# Fitting a Three-Helix Minibinder to a Greasy, Charged Groove

How does a small protein hold a surface that is oily in one spot and charged in the next? This site, on a DUF5063 domain-containing protein from Bacteroidales, is built mostly from helices. Isoleucines, leucines, valines and a phenylalanine offer hydrophobic footing, but lysines and glutamates sit among them. A binder needs greasy side chains for the first group and well-placed polar or charged partners for the second.

Everything here, structures and outcomes alike, is computed rather than measured, and experiments might tell a different story.

Target sequence: MSKITKGSIEFLTVAIEFCKFIEQCSLHQKDFLDKISKLLPLLYLKASMAETGEPVYDSEPEKFVDEFSYNEIKENISNILGDKDQYLTAIHPDIALSDSVIAASISEDLADVYQAAKDFVESAKIGDENLLNDALIVCINDFKSYWGTRLLSAELAIHQIITSTDDDTDEPIITSKPAL

Starting binder, 63 residues: MRDDDDDEYERRFARLADALAELRGLDPEEAESFRRIYEAVARLMRENDVDLDIFFELLEILA

Three binder helices make the starting interface. In helix 1, L20 lies against target E17, and R24 forms a salt bridge with it. In helix 2, F34, I37, Y38, V41, L44 and M45 cover a strip running from target K20 and I16 to L12 and I9. The loop after it places D51 in a salt bridge with target K6. In helix 3, I54, F55, L58, I61 and L62 cover target residues that include T13, L42, L39 and F21.

## Trial 1: D27S + A40Q

What happens when two binder positions that make no steady contact both become polar and uncharged? D27 is in the loop after helix 1, and A40 is in helix 2. Neither old side chain has a lasting target partner.

The modelled interaction gets stronger, and both swaps are carried forward. S27 still touches nothing steadily, while Q40 lightly brushes target A124, K125 and G127. Glutamine is longer than alanine, which probably explains its reach. The share owed to each swap is unknown.

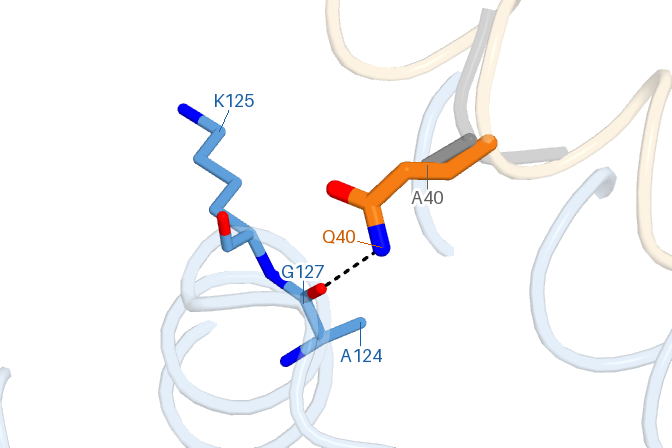
Close-up of A40Q beside target A124, K125 and G127, with the old side chain in gray, the new one in orange and the target's residues in blue. The close-ups each come from a single predicted structure, whose polar contacts are dashed; some don't hold up in repeat predictions, and the text doesn't count them.

## Trial 2: I37F + D49G + L59I

Can a larger, aromatic side chain replace isoleucine in the middle of helix 2? In the best design so far, I37 rests on target I16, A124 and K125. D49, in the following loop, and L59, in helix 3, have no steady target contact.

Predicted affinity is far lower, so the best design so far stands. F37 keeps all three of I37's neighbors, G49 only grazes target K6, and I59 touches nothing. Nearby, V41 loses target L12. These contacts don't account for so large a drop, and the three swaps can't be separated.

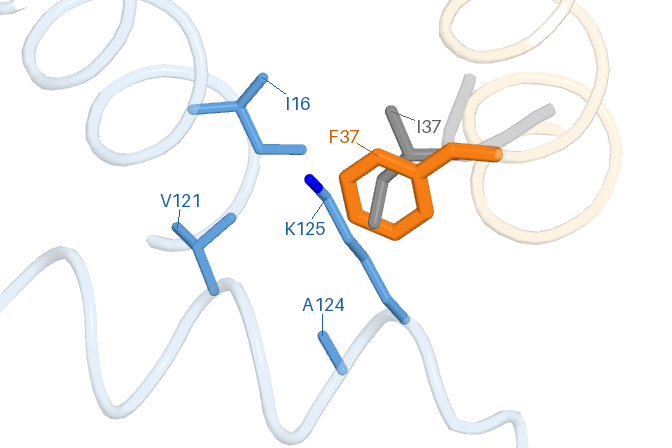
Close-up of I37F with target I16, V121, A124 and K125.

## Trial 3: A17I + R24I + L62F

Is the salt bridge from R24 worth more than a greasy side chain in the same place? In helix 1, R24 pairs with target E17 and also lies against target K20, while A17 touches nothing. Near the end of helix 3, L62 meets target F21.

The trio is expected to enhance affinity, and all three swaps join the best design so far. I24 gives up the salt bridge but stays on K20, F62 covers both F21 and L39, and I17 remains without a contact. One plausible reason is that arginine sat beside a lysine of like charge, a cost that isoleucine avoids. The gain still belongs to the set.

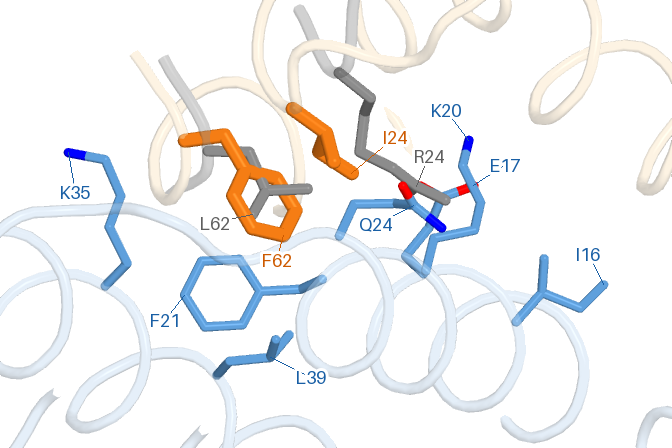
Close-up of R24I and L62F with target I16, E17, K20, F21, Q24, K35 and L39.

## Trial 4: E30D + F34L + I37N

How do three changes along helix 2 fare when one shortens an acid, one removes an aromatic ring and one turns a greasy residue polar? E30 lies against target Q24, F34 against target I16 and K20, and I37 against target I16, A124 and K125.

The combination is computed to be unfavorable, and it is set aside. D30 hydrogen-bonds to Q24, but L34 keeps only K20, and N37 keeps I16 and K125 while losing A124. Asparagine's polar side chain is probably a poor match for I16, although the other two swaps may contribute.

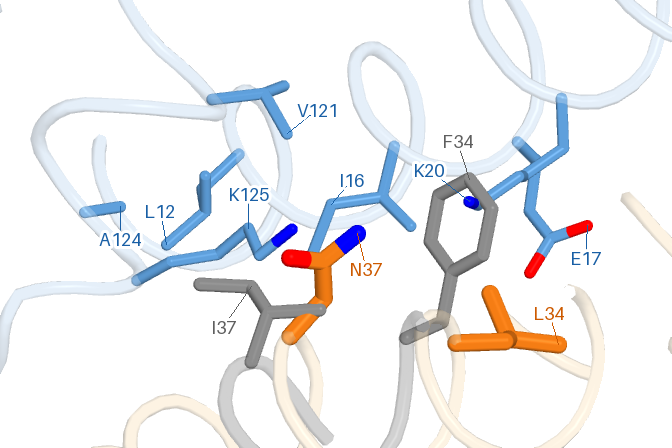
Close-up of I37N and F34L with target L12, I16, E17, K20, V121, A124 and K125.

## Trial 5: R43Q + E47L + I61V

What if helix 2 loses two charges while helix 3 loses a little bulk? R43 has no steady target contact. E47 sits near target E129, a residue of the same charge. I61 nestles among target K35, K38, L39 and L42.

The modelled interaction gets much weaker, and the best design so far is unchanged. The model also finds no binding arrangement it can trust, so the new contacts are unknown. Valine is smaller than isoleucine and may fill the space at position 61 less well, but nothing here singles that swap out.

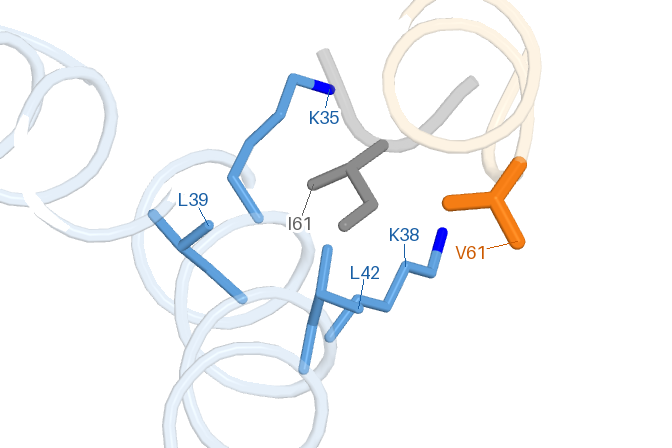
Close-up of I61V, with the variant laid onto the earlier design's pose, beside target K35, K38, L39 and L42.

## Trial 6: V50L + E57P + L58R

Can helix 3 accept a proline and an arginine side by side? E57 just grazes target L42, and its neighbor L58 lies on target E17 and L42. In the loop before the helix, V50 covers target K6.

Predicted affinity is much lower, and none of the three swaps is kept. Again no reliable docked arrangement emerges, so there are no new contacts to read. Proline tends to disrupt helices, which makes E57P a reasonable suspect, but the trial doesn't isolate it.

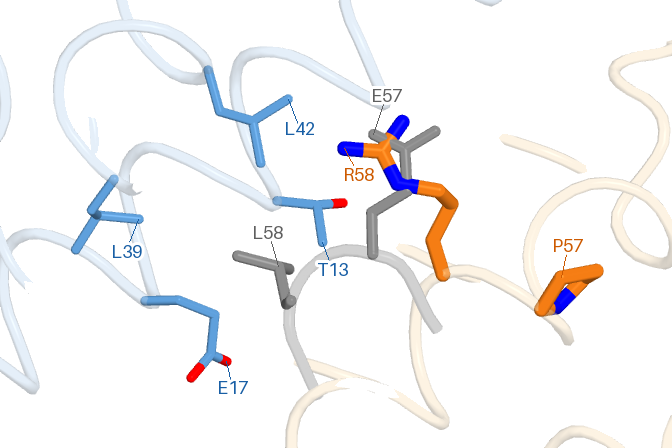
Close-up of L58R and E57P, with the variant laid onto the earlier design's pose, beside target T13, E17, L39 and L42.

## Trial 7: I24L + E30F + L44V

Do small reshapings of greasy residues combine well with the loss of an acid? I24, in helix 1, rests on target K20. In helix 2, E30 touches target Q24 and L44 covers target I9.

This set is expected to reduce affinity sharply, and the best design so far remains in place. The model can't place the variant with confidence, so its contacts stay open. Valine is shorter than leucine and may cover I9 less fully, though E30F or I24L could matter as well.

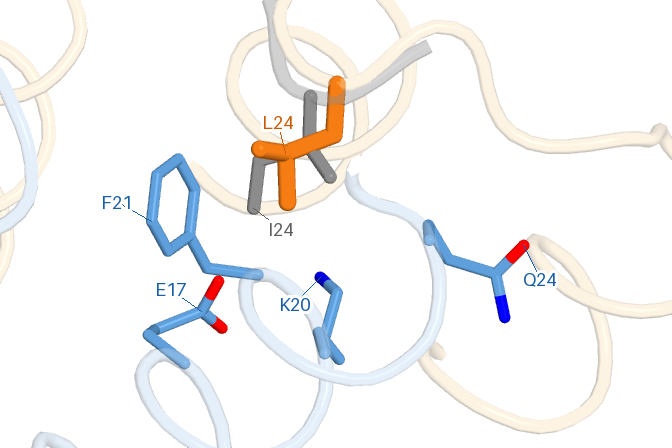
Close-up of I24L, with the variant laid onto the earlier design's pose, beside target E17, K20, F21 and Q24.

## Trial 8: F34Q + Q40W + R43Y

Can an aromatic ring be given up at one point in helix 2 and supplied at another? F34 lies on target I16 and K20. Q40 brushes target A124, G127 and L132, and R43 makes no steady contact.

Predicted affinity is essentially unchanged, so the swaps are not adopted. Q34 keeps K20 but loses I16. W40 settles on G127 and E129, while Y43 still touches nothing. The firmer contact at position 40 may offset the one lost at position 34.

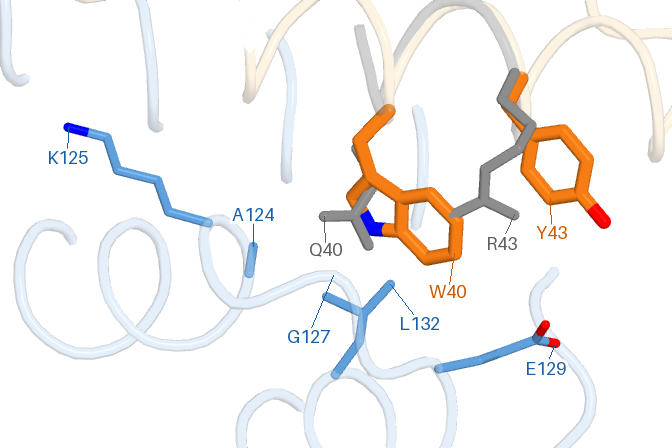
Close-up of Q40W and R43Y with target A124, K125, G127, E129 and L132.

## Trial 9: D7R + I37F + F62L

How does phenylalanine at position 37 behave in new company? I37 still rests on target I16, A124 and K125. F62, which covers target F21 and L39, goes back to the starting leucine. D7, early in helix 1, is away from the target.

The trio is computed to be strongly unfavorable, and the best design so far keeps its place. F37 holds its old contacts and adds V121, yet L62 retains only F21. R7 has no steady contact. Leucine's smaller side chain may explain the lost touch on L39, but the blame can't be divided among the swaps.

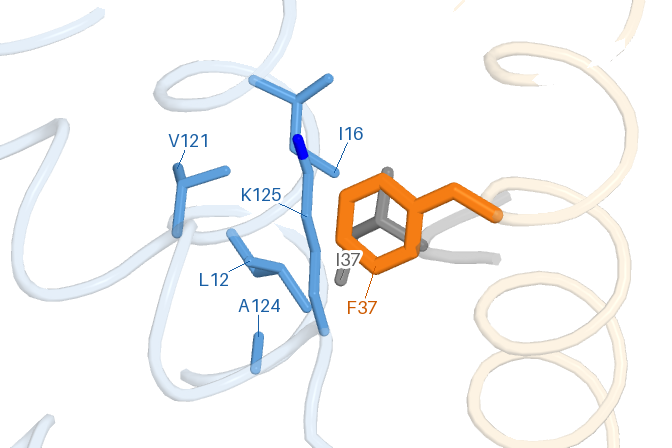
Close-up of I37F with target L12, I16, V121, A124 and K125.

## Trial 10: L20Y + S33D + F55L

Does a new acid in helix 2 help when two greasy contacts are remodelled around it? L20, in helix 1, lies on target E17. F55, in helix 3, lies on target T13. S33 has no steady partner.

The modelled interaction gets far weaker, and all three swaps are dropped. Even so, Y20 still meets E17, L55 still meets T13, and D33 gains a salt bridge with target K125. The contacts don't explain this result. It does show that an added salt bridge is no guarantee of a better prediction.

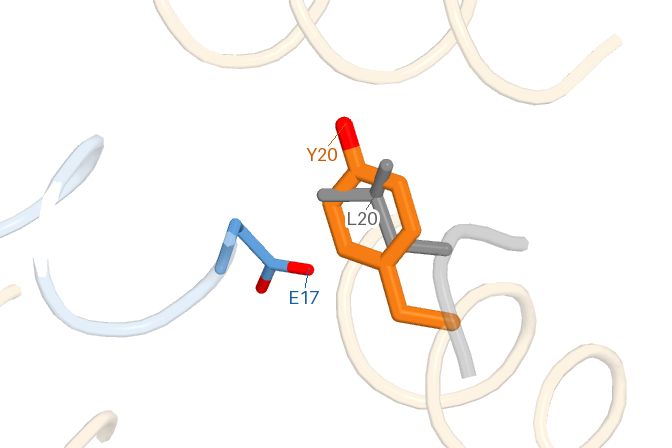
Close-up of L20Y with target E17.

## Trial 11: I24L + F34H + Q40I

What does a histidine do beside a glutamate? F34 lies on target I16 and K20, with target E17 close by. I24 rests on K20, and Q40 only brushes target A124, G127 and L132.

Predicted affinity is higher, and the three swaps become part of the best design so far. H34 hydrogen-bonds to E17 and lies against both E17 and K20. L24 shifts to target F21, and I40 settles on target K125. Histidine can hydrogen-bond to an acid where phenylalanine's side chain cannot, a likely part of the gain, though the three swaps arrive together.

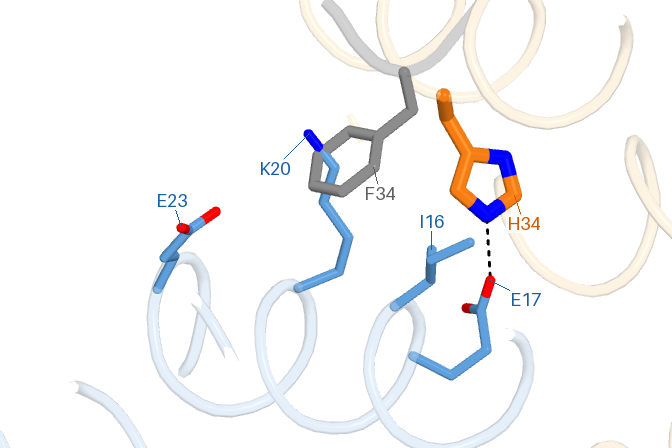
Close-up of F34H with target I16, E17, K20 and E23.

## Trial 12: L26V + V41F + L44R

Is it worth trading a greasy contact for a salt bridge? In helix 2, L44 covers target I9 and V41 covers target L12. L26, in the loop after helix 1, touches target Q24.

The answer from the model is a large drop in predicted affinity, so the best design so far is kept. R44 does form a salt bridge with target E129, but it leaves I9. F41 keeps L12 and adds L132, and V26 stays on Q24. A charged arginine is a poor stand-in for leucine beside I9, which may outweigh the new ion pair.

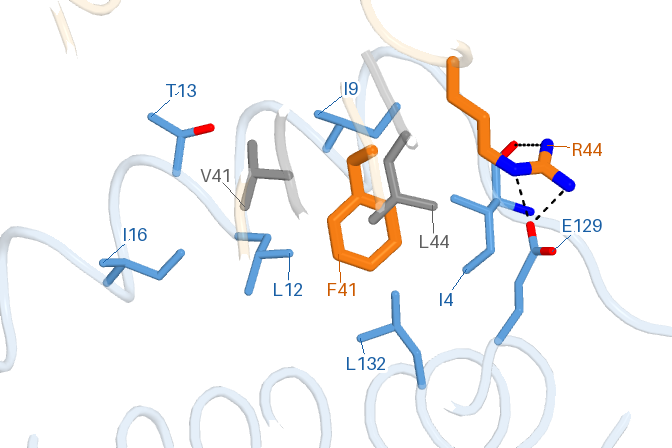
Close-up of L44R and V41F with target I4, I9, L12, T13, I16, E129 and L132.

## Trial 13: L20Y + D51E + I54V

How much do modest changes in side-chain size matter at three contact points? L20 rests on target E17. D51, in the loop before helix 3, forms a salt bridge with target K6, though target E10 of like charge is near. I54 meets target E10, T13, V14 and L42.

Together they are expected to reduce affinity greatly, and none is kept. Y20 gains a hydrogen bond to E17. V54 keeps its neighbors and adds K46, and its backbone hydrogen-bonds to E10. E51, however, merely grazes K6. Losing that salt bridge may be part of the cost, while the contacts at positions 20 and 54 give no clear reason for it.

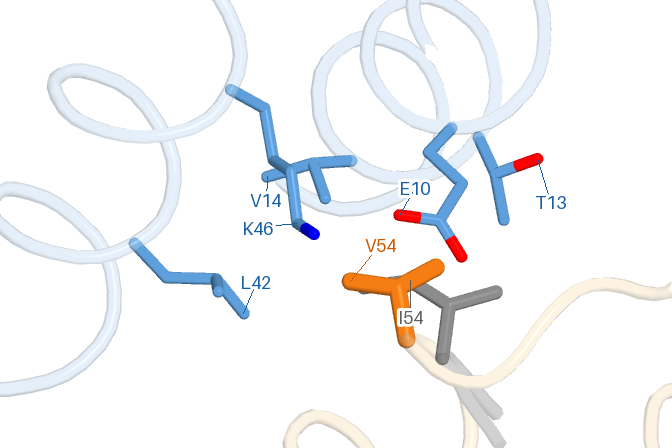
Close-up of I54V with target E10, T13, V14, L42 and K46.

## Trial 14: R36P + I37F

Can helix 2 take a proline right before a phenylalanine? R36 has no steady target contact, and I37 lies on target I16 and K125.

The pair is computed to be unfavorable, and the best design so far stays as it is. P36 now touches K125, and F37 reaches I16, V121, E122 and K125. Meanwhile H34 loses its contact and hydrogen bond with target E17, and E30 loses its hydrogen bond to target Q24. Proline's tendency to disturb a helix could be behind those losses, but I37F is present too.

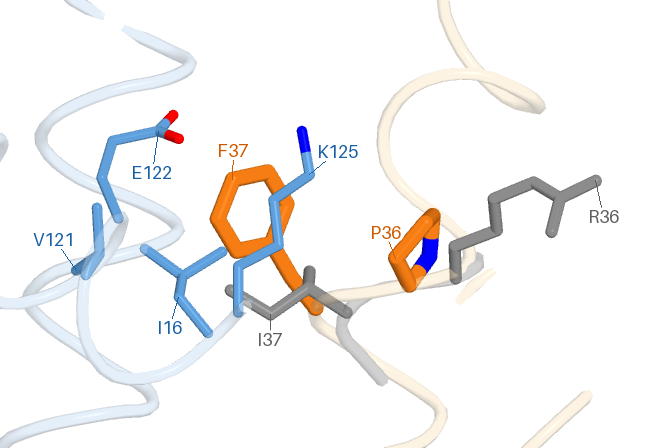
Close-up of I37F and R36P with target I16, V121, E122 and K125.

## Trial 15: L24Y + E30R + F62Q

What if three contact residues near one end of the site all change character? L24 lies on target F21. E30 touches target Q24 and hydrogen-bonds to it. F62 covers target E17, F21 and L39.

The modelled interaction becomes much weaker, and the swaps are rejected. Y24 moves to target K20, R30 only skims Q24, and Q62 has just faint contact with E17, F21 and K35. Glutamine is polar and lacks phenylalanine's ring, so it probably suits F21 and L39 less well. The other two swaps may share the blame.

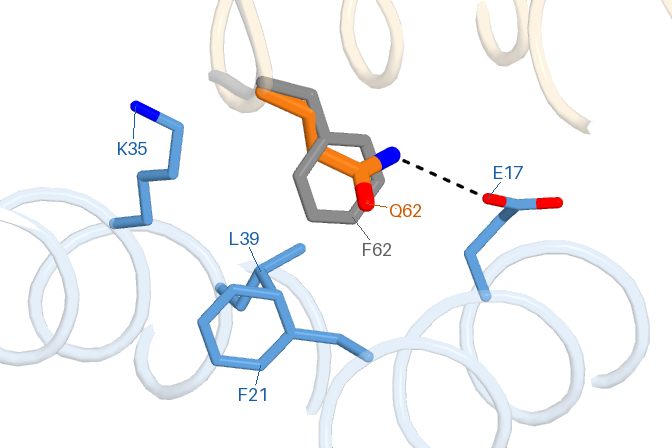
Close-up of F62Q with target E17, F21, K35 and L39.

## The design that emerges

The overall best is the design from trial 11. It differs from the start by A17I, R24L, D27S, F34H, A40I and L62F, and its predicted affinity is much higher than the starting binder's.

Final binder: MRDDDDDEYERRFARLIDALAELLGLSPEEAESHRRIYEIVARLMRENDVDLDIFFELLEIFA

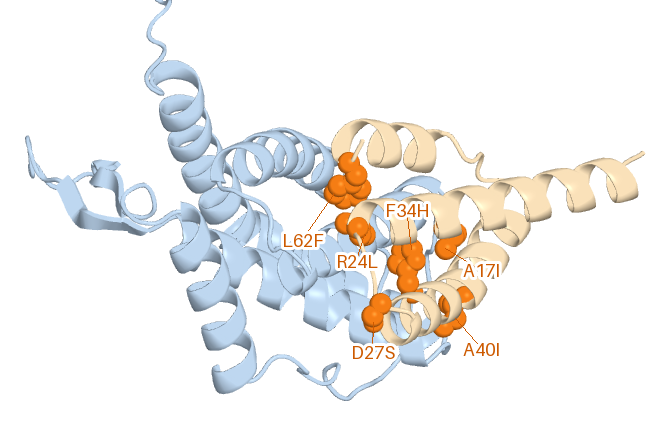
The whole final complex, with the target in pale blue, the binder in pale orange and the side chains that differ from the start as orange spheres.

## What this target wants from a binder

The predictions favor a mostly greasy interface with a few well-aimed polar contacts. In helix 2, they favor isoleucine at position 37, against target I16 and K125: phenylalanine fails there in three sets and asparagine in one. Leucine at position 44 suits target I9, and valine or arginine there appears only in losing sets. In helix 3, phenylalanine at position 62 serves target F21 and L39 better than leucine or glutamine seems to, while I54, L58 and I61 are best left greasy.

In helix 1, L20 looks worth keeping, since both sets with tyrosine there fare far worse. Position 24 favors isoleucine or leucine over the original arginine, though leucine also appears in one losing set. Position 40 is more forgiving: glutamine and isoleucine both occur in improved designs, and tryptophan in one that holds level.

Polar groups seem to help where they have a specific partner. H34 meets target E17, E30 meets target Q24, and D51 meets target K6. New salt bridges did not rescue the sets containing S33D or L44R, so charge should not be bought at the expense of greasy contact. Proline within the helices is also best avoided, since both sets that include it lose.

Most swaps were tested in company, so these are leanings rather than rules. The gains that came with A17I and D27S, which touch nothing steadily, remain unexplained by contacts.